The target is a bacterial PadR N-terminal domain-containing protein, from a family of transcription regulators. Its site combines a helical face with neighboring strands and loops, and offers both aromatic and charged side chains.

Target sequence: MAEDKGLQKSTATTLVLVVLLDGARHGYDIAREVERRSENRLMFSHGTLYPVLYALEKSGDLESCWEQPIGERKRRVYALTDSGRREAEKAIAEWREFSTAMSKVIGANGHEQPA

Starting minibinder, 79 residues: GPEDEYEDPADFLQELLEPVPSDRLVEVLGAYFEARSRGRASPAEIVRKLRRDLAAVPEVPESVKRRIVRRAERMAARQ

Predicted starting complex, target first:
Amino acid sequence: MAEDKGLQKSTATTLVLVVLLDGARHGYDIAREVERRSENRLMFSHGTLYPVLYALEKSGDLESCWEQPIGERKRRVYALTDSGRREAEKAIAEWREFSTAMSKVIGANGHEQPA
Amino acid sequence: GPEDEYEDPADFLQELLEPVPSDRLVEVLGAYFEARSRGRASPAEIVRKLRRDLAAVPEVPESVKRRIVRRAERMAARQ
């Protein structure tokens, strides 16, 4: 299932953590920001987003609260905890290491540029 | 308008999960929203699958399951 459609859960988790490093957002904004930064190359599935948010809050990396401006429908706002910020930094480092490894394998065939 | 009835999946799921937290329900509702987002299956097929998936989550009361299905049916009829 995940392999044929949308982002894998581990990739989606990293993207959520990274976007929230900039500050609190409600769920829709998280998905939109990923799309914006990737110029629509990474499309966040709604079926992936919420399970990731739920898992991150359950693990203590994320916290959330209801926000209700006067006369408006309430909405859920998510923010990283201190633990979540550390996990975001760890995820960034792991991605950089993976990307470097991939580039070395690809370059061994004489390909000068990553895919 | 009908487009204005869009609901952030996170808000929708949190409203349903507050009374009955369930990892399995989260997975079922996640799959439902993914199927809706992709648009490959018909609305009726998506609701039928949601009914089947909910039947396998015994920790969620039937009244909550009925609320979920009724909401999905309303969305299928308009969207």

Every structure and binding effect here is inferred by computation, not observed in an experiment. Each variant is built on, and compared with, the best design so far, called the incumbent. Substitutions are always in the binder.

## Variant 1: P9→K

Problem: P9 lies in the binder's first helix. The starting design has no reliable pose, so its contacts are unknown. For binding, is P9→K an upgrade or a downgrade?

Solution: A predicted downgrade. The pose stays uncertain. Proline often suits the start of a helix, and a flexible lysine may give up that benefit.

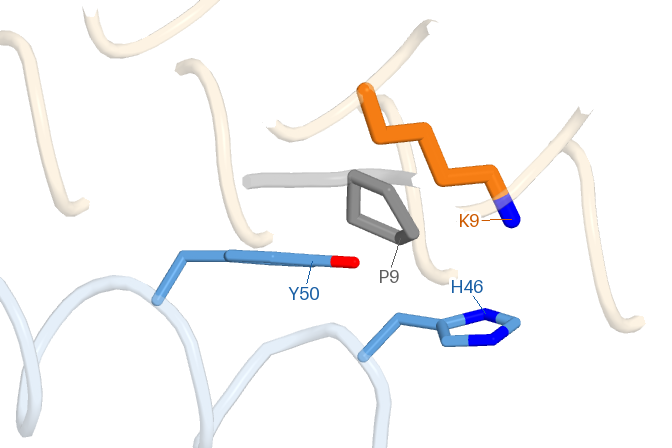
P9→K near target H46 and Y50, with the old side chain gray, the new one orange and target residues blue. Dashes in these pictures mark polar contacts in a single prediction; the text follows the consensus of the predictions, so the two can differ.

## Variant 2: E7→D

Problem: E7, with no known partner, sits in the binder's opening loop. Is E7→D likely to make the binder stickier?

Solution: No, likely unchanged. The side chain shortens but keeps its charge, and no dependable pose emerges.

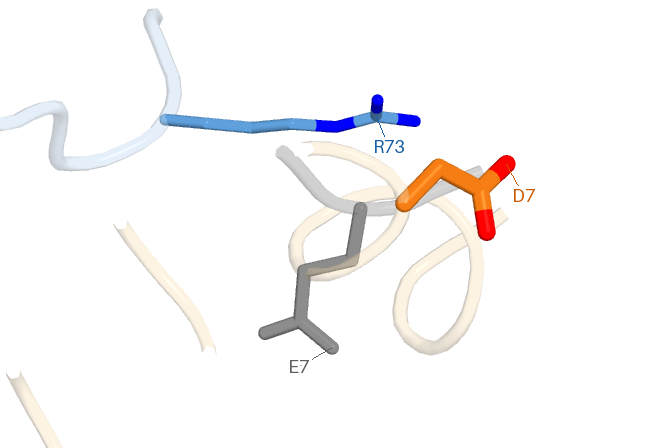
E7→D beside target R73.

## Variant 3: R38→H

Problem: R38 belongs to the binder's second helix, its contacts unresolved. Predict the consequence of R38→H for target engagement.

Solution: Probably no change. Trading a long cation for a mostly neutral ring leaves the placement just as uncertain.

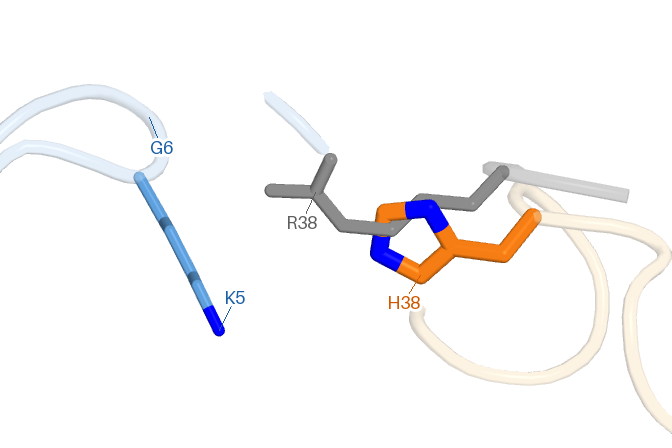
R38→H with target K5 and G6.

## Variant 4: D11→R

Problem: D11, in the first helix, has no established contacts. Does D11→R upgrade or downgrade binding?

Solution: A predicted downgrade, still without a settled pose. Reversing the charge may be unwelcome near the target's basic stretch from R73 to R76.

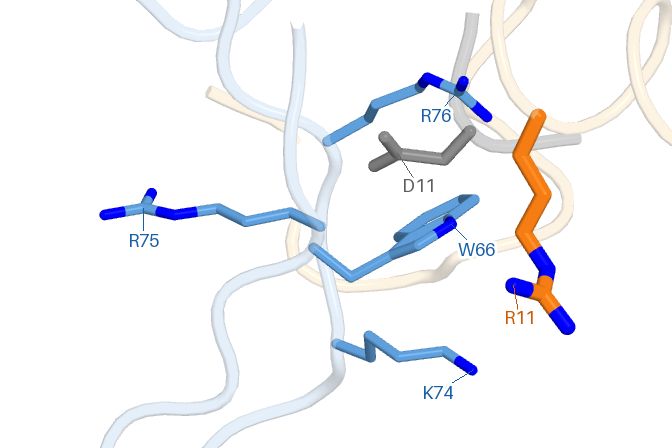
D11→R with target W66, K74, R75 and R76.

## Variant 5: D8→L and E34→M

Problem: Neither D8 in the opening loop nor E34 in the second helix has a known partner. Are D8→L and E34→M together likely to make the binder stickier?

Solution: No, likely less sticky. Two acids become hydrophobic, and the pose remains unresolved. Their separate effects cannot be told apart.

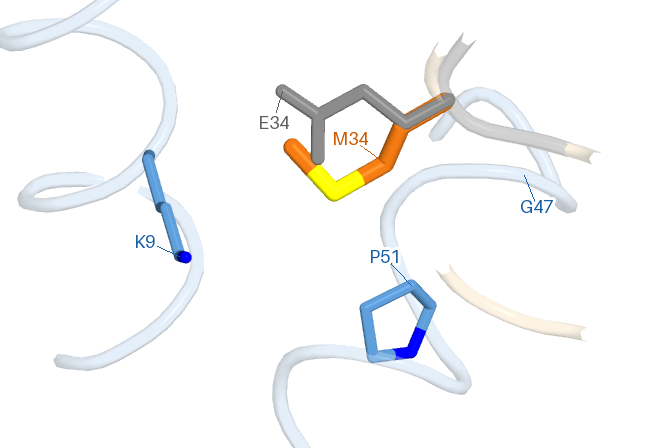
E34→M with target K9, G47 and P51, the old binder laid onto the new pose.

## Variant 6: Q14→R

Problem: Q14 is a neutral, polar residue in the first helix, with unresolved contacts. What does Q14→R do to engagement?

Solution: Probably weaker engagement. A longer, positive side chain may fit poorly here, but there is no trustworthy pose to show why.

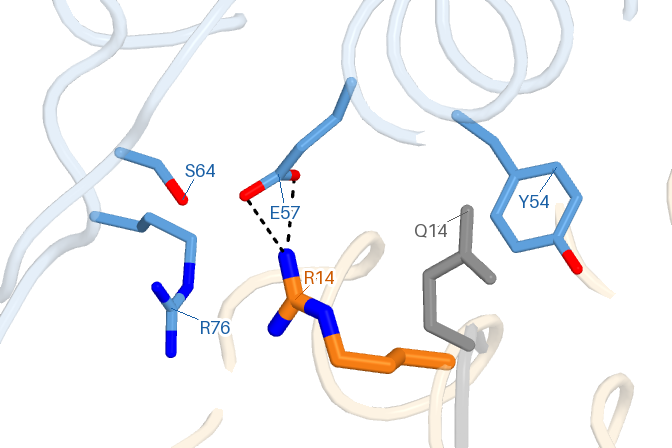
Q14→R with target Y54, E57 and R76, the old binder laid onto the new pose.

## Variant 7: L13→N

Problem: L13, also in the first helix, has no defined target contact. Is L13→N an upgrade or a downgrade?

Solution: A predicted downgrade, with the placement still unclear. Asparagine is polar and less suited to helices than leucine, so the binder's own fold may suffer.

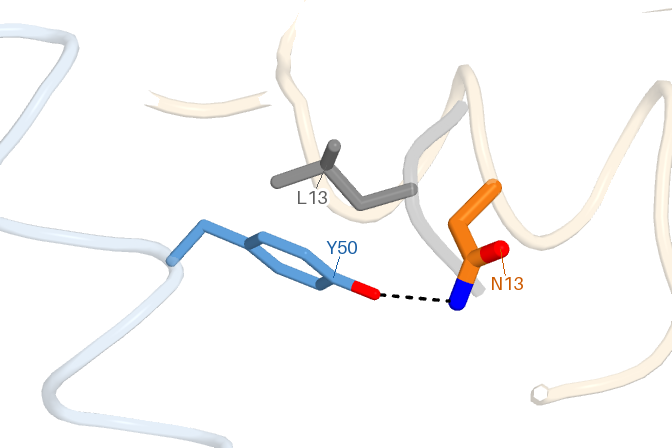
L13→N near target Y50.

## Variant 8: D23→M

Problem: D23 sits early in the second helix, its partners unknown. Is D23→M likely to make the binder stickier?

Solution: No, likely unchanged. Swapping the acid for a flexible hydrophobic chain does not settle the pose.

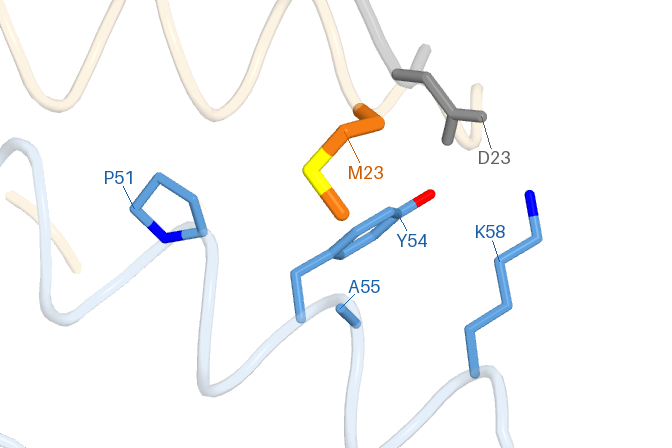
D23→M with target P51, Y54 and K58.

## Variant 9: A10→G

Problem: A10 places a methyl group on the first helix, with no established contact. Predict the consequence of A10→G for engagement.

Solution: Probably stronger engagement, and this variant becomes the incumbent. A credible pose appears, with G10 just grazing target Y50. Glycine usually costs helix stability, but losing the methyl may let the helix sit closer to the target.

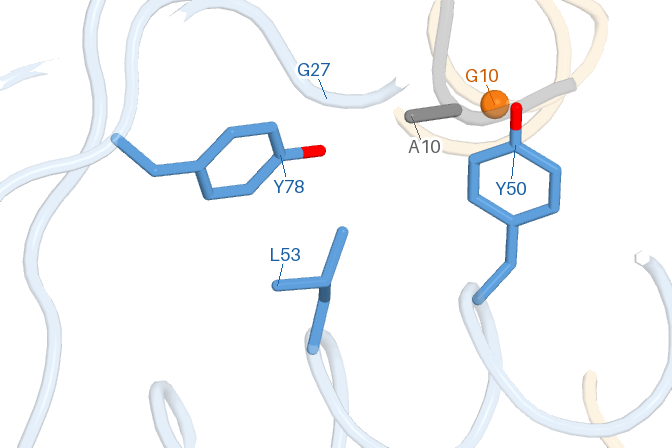
A10→G with target G27, Y50, L53 and Y78.

## Variant 10: E34→D

Problem: In the new incumbent, E34 hydrogen-bonds to target S45. Is E34→D an upgrade or a downgrade?

Solution: Neither; the prediction is a sideways move, so E34 stays. D34 keeps that bond, rests against target S45 and H46, and bonds to the backbone of H46 and G47. Other binder residues gain contacts with target Y50 and Y54. Why these additions bring no benefit is unclear.

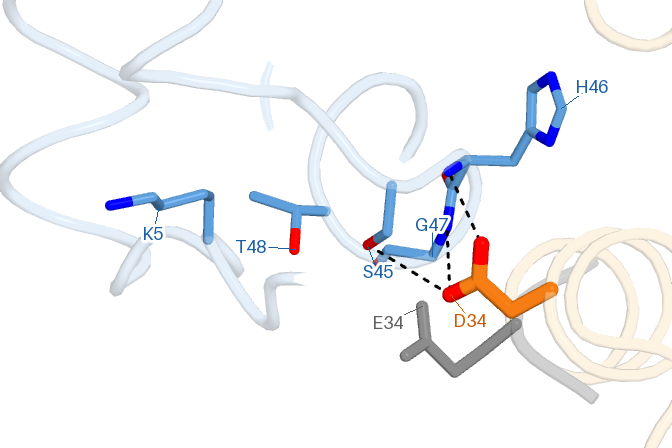
E34→D with target S45, H46 and G47.

## Variant 11: E15→W

Problem: E15, in the first helix, lies against target W66. Is E15→W likely to make the binder stickier?

Solution: No, likely less sticky, and the pose becomes unreliable. The bulky ring may not fit beside target W66, and it removes a negative charge near a basic surface.

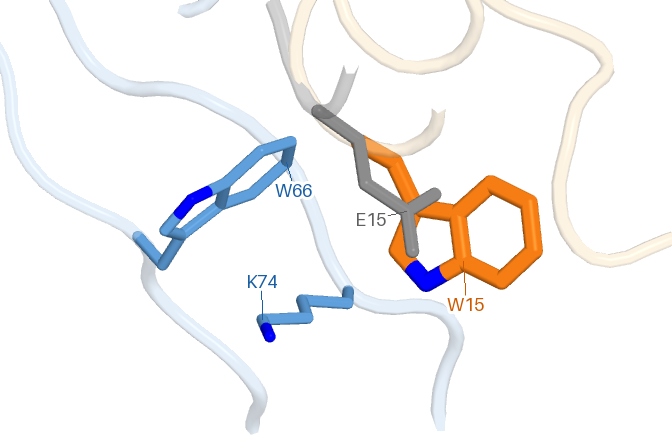
E15→W with target W66 and K74.

## Variant 12: S37→E

Problem: S37, in the second helix, makes no lasting target contact. How does S37→E affect engagement?

Solution: Probably stronger engagement, giving a new incumbent that also keeps G10. E37 presses against target S45 and H46 and hydrogen-bonds to both the side chain and backbone of H46. Glutamate apparently spans a gap that serine cannot.

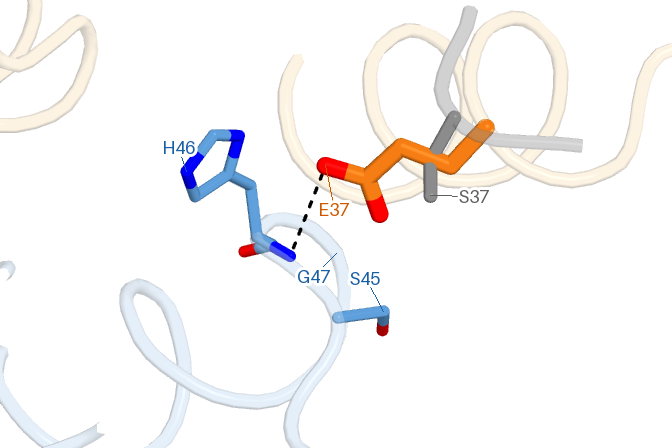
S37→E with target S45, H46 and G47.

## Variant 13: E5→D and E18→D

Problem: E5, in the opening loop, has a backbone hydrogen bond with target R73. E18, in the first helix, packs against and hydrogen-bonds to target W66, and forms a salt bridge with target R76. Are E5→D and E18→D together an upgrade or a downgrade?

Solution: A predicted upgrade, and both join the incumbent. D5 has no steady contact, while D18 loses the packing but keeps the hydrogen bond and salt bridge. Binder E3 and Y6 now engage target R73, and binder E15 pairs with target K74, though binder Q14 loses a bond to target Y78. The shorter acids may let this region settle more favorably, but neither can be credited alone.

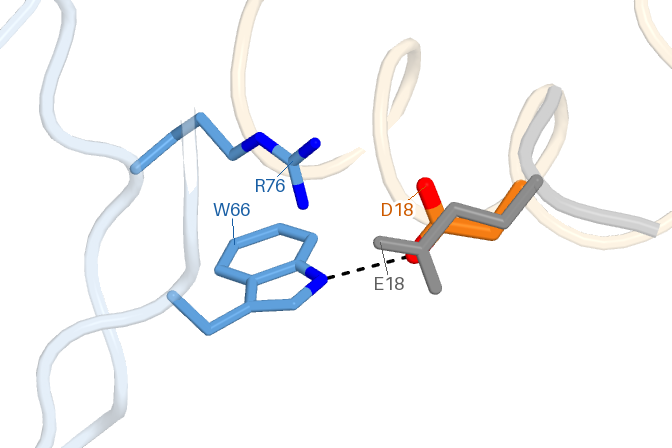
E18→D with target W66 and R76.

## Variant 14: G10→L

Problem: G10 only brushes target Y50. Is G10→L likely to make the binder stickier?

Solution: No, likely far less sticky. L10 meets target H46, L49 and Y50, and binder L17 and V26 also reach that tyrosine. However, binder D8 loses its hold on target Y50, and binder E3 its bond to target R73. Since glycine also beats alanine, a side chain here probably acts as a wedge.

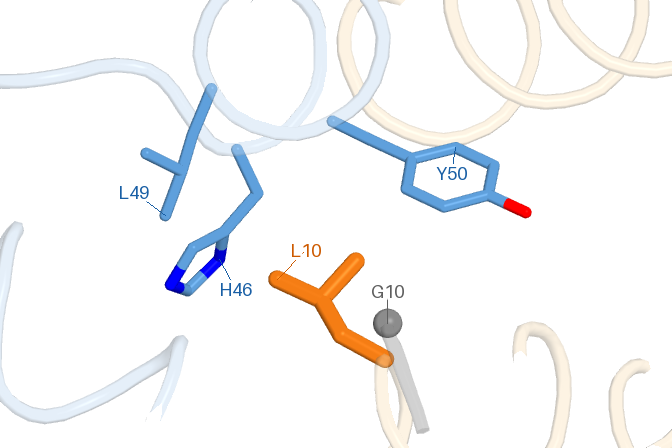
G10→L with target H46, L49 and Y50.

## Variant 15: Q14→L

Problem: Q14 rests against target W66 and R76. Predict the consequence of Q14→L for engagement.

Solution: Probably much weaker engagement. L14 contacts target Y50 instead. Binder E3 and Y6 let go of target R73, and binder D8 loses its bond to the backbone of target Y28. Glutamine's size and neutral, polar tip may suit this spot better than either leucine or arginine.

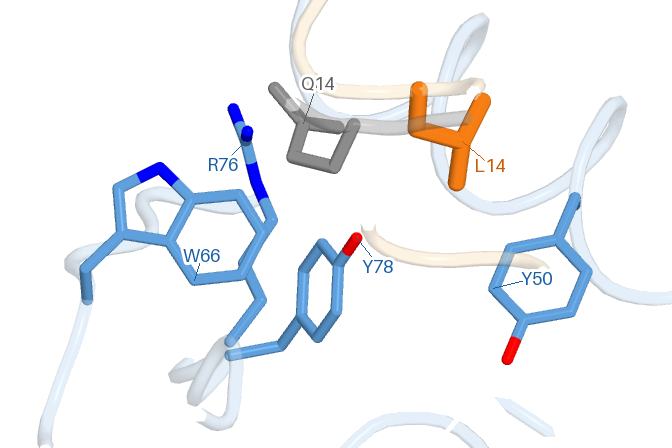
Q14→L with target Y50, W66, R76 and Y78.

## Variant 16: P21→A and E37→L

Problem: P21, in the loop between the first two helices, lightly touches target Y54. E37 lies against target S45 and H46, hydrogen-bonding to the latter. Are P21→A and E37→L together an upgrade or a downgrade?

Solution: A large predicted downgrade, with no reliable pose left. Leucine cannot make glutamate's hydrogen bonds, and alanine may loosen the loop. Either or both could be responsible.

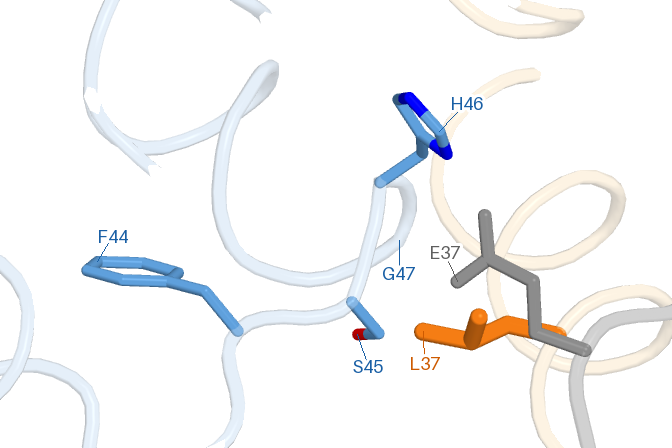
E37→L with target S45, H46 and G47, the variant laid onto the earlier design's pose.

## Variant 17: Q14→R and D18→E

Problem: Q14 leans on target W66 and R76, while D18 hydrogen-bonds to the first and forms a salt bridge with the second. Are Q14→R and D18→E together likely to make the binder stickier?

Solution: No, likely less sticky. E18 keeps those bonds and adds packing against target W66. R14 keeps its packing and gains a salt bridge to target E57, but brings positive charge close to target R76. Repulsion would fit the earlier result for Q14→R, although this pair does not isolate it.

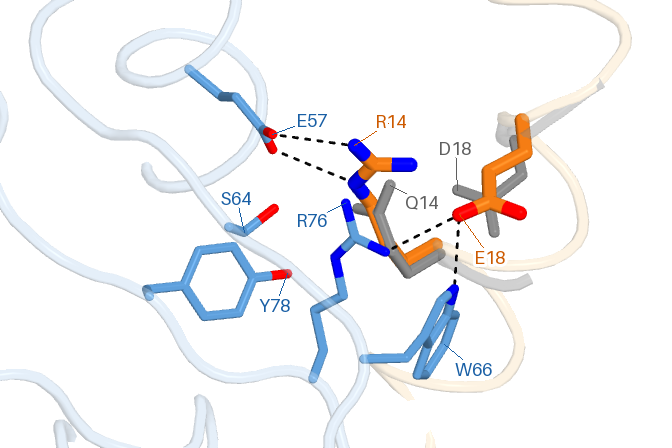
Q14→R and D18→E with target E57, W66 and R76.

## Variant 18: D8→T

Problem: D8 nestles against target Y28 and Y50, hydrogen-bonding to the backbone of Y28 and to Y50. What does D8→T do to engagement?

Solution: Probably much weaker engagement. T8 still touches target Y28 and bonds to Y50, but loses the backbone bond and the packing on Y50. The binder's opening loop shifts from target R73 toward K74 and W66, and binder P9 leaves target H46. Aspartate's carboxylate seems to anchor this loop.

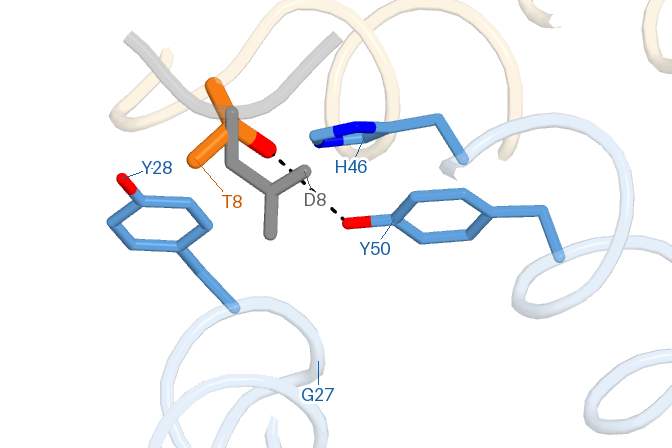
D8→T with target G27, Y28, H46 and Y50.

## What the target wants

The best design is variant 13, carrying E5→D, A10→G, E18→D and S37→E. It is predicted to bind far better than the start, with a confidently modelled interface.

Final sequence: GPEDDYEDPGDFLQELLDPVPSDRLVEVLGAYFEARERGRASPAEIVRKLRRDLAAVPEVPESVKRRIVRRAERMAARQ

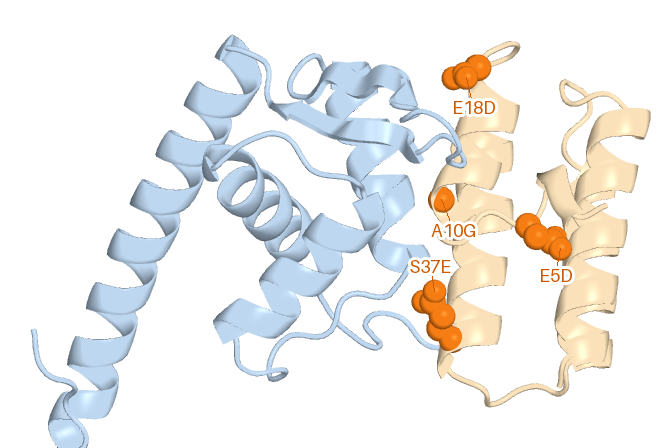
The whole final complex, with the target pale blue, the binder pale orange and side chains that differ from the start as orange spheres.

The predictions favor well-placed acids: binder D8 at target Y28 and Y50, E15 at target K74, D18 at target W66 and R76, and E37 at target H46. Binder position 34, beside target S45, accepts either acid. The predictions also favor glycine at binder position 10, leaving room for target Y50, and glutamine at 14, against target W66 and R76.

In the model, binder L17 and V26 cover target Y54, and binder P9 and F33 flank target H46. Binder D23 pairs with target K58, D11 bonds to the backbone of target R76, and E3 and Y6 hold target R73. Several of these positions are never varied, so their support is only structural.

The predictions argue against bulk at binder positions 10 and 15, arginine at 11 or 14, leucine at 14, and replacing D8, P9 or L13 with the residues tried. Extra contacts alone are a poor guide, especially when they displace the polar anchors.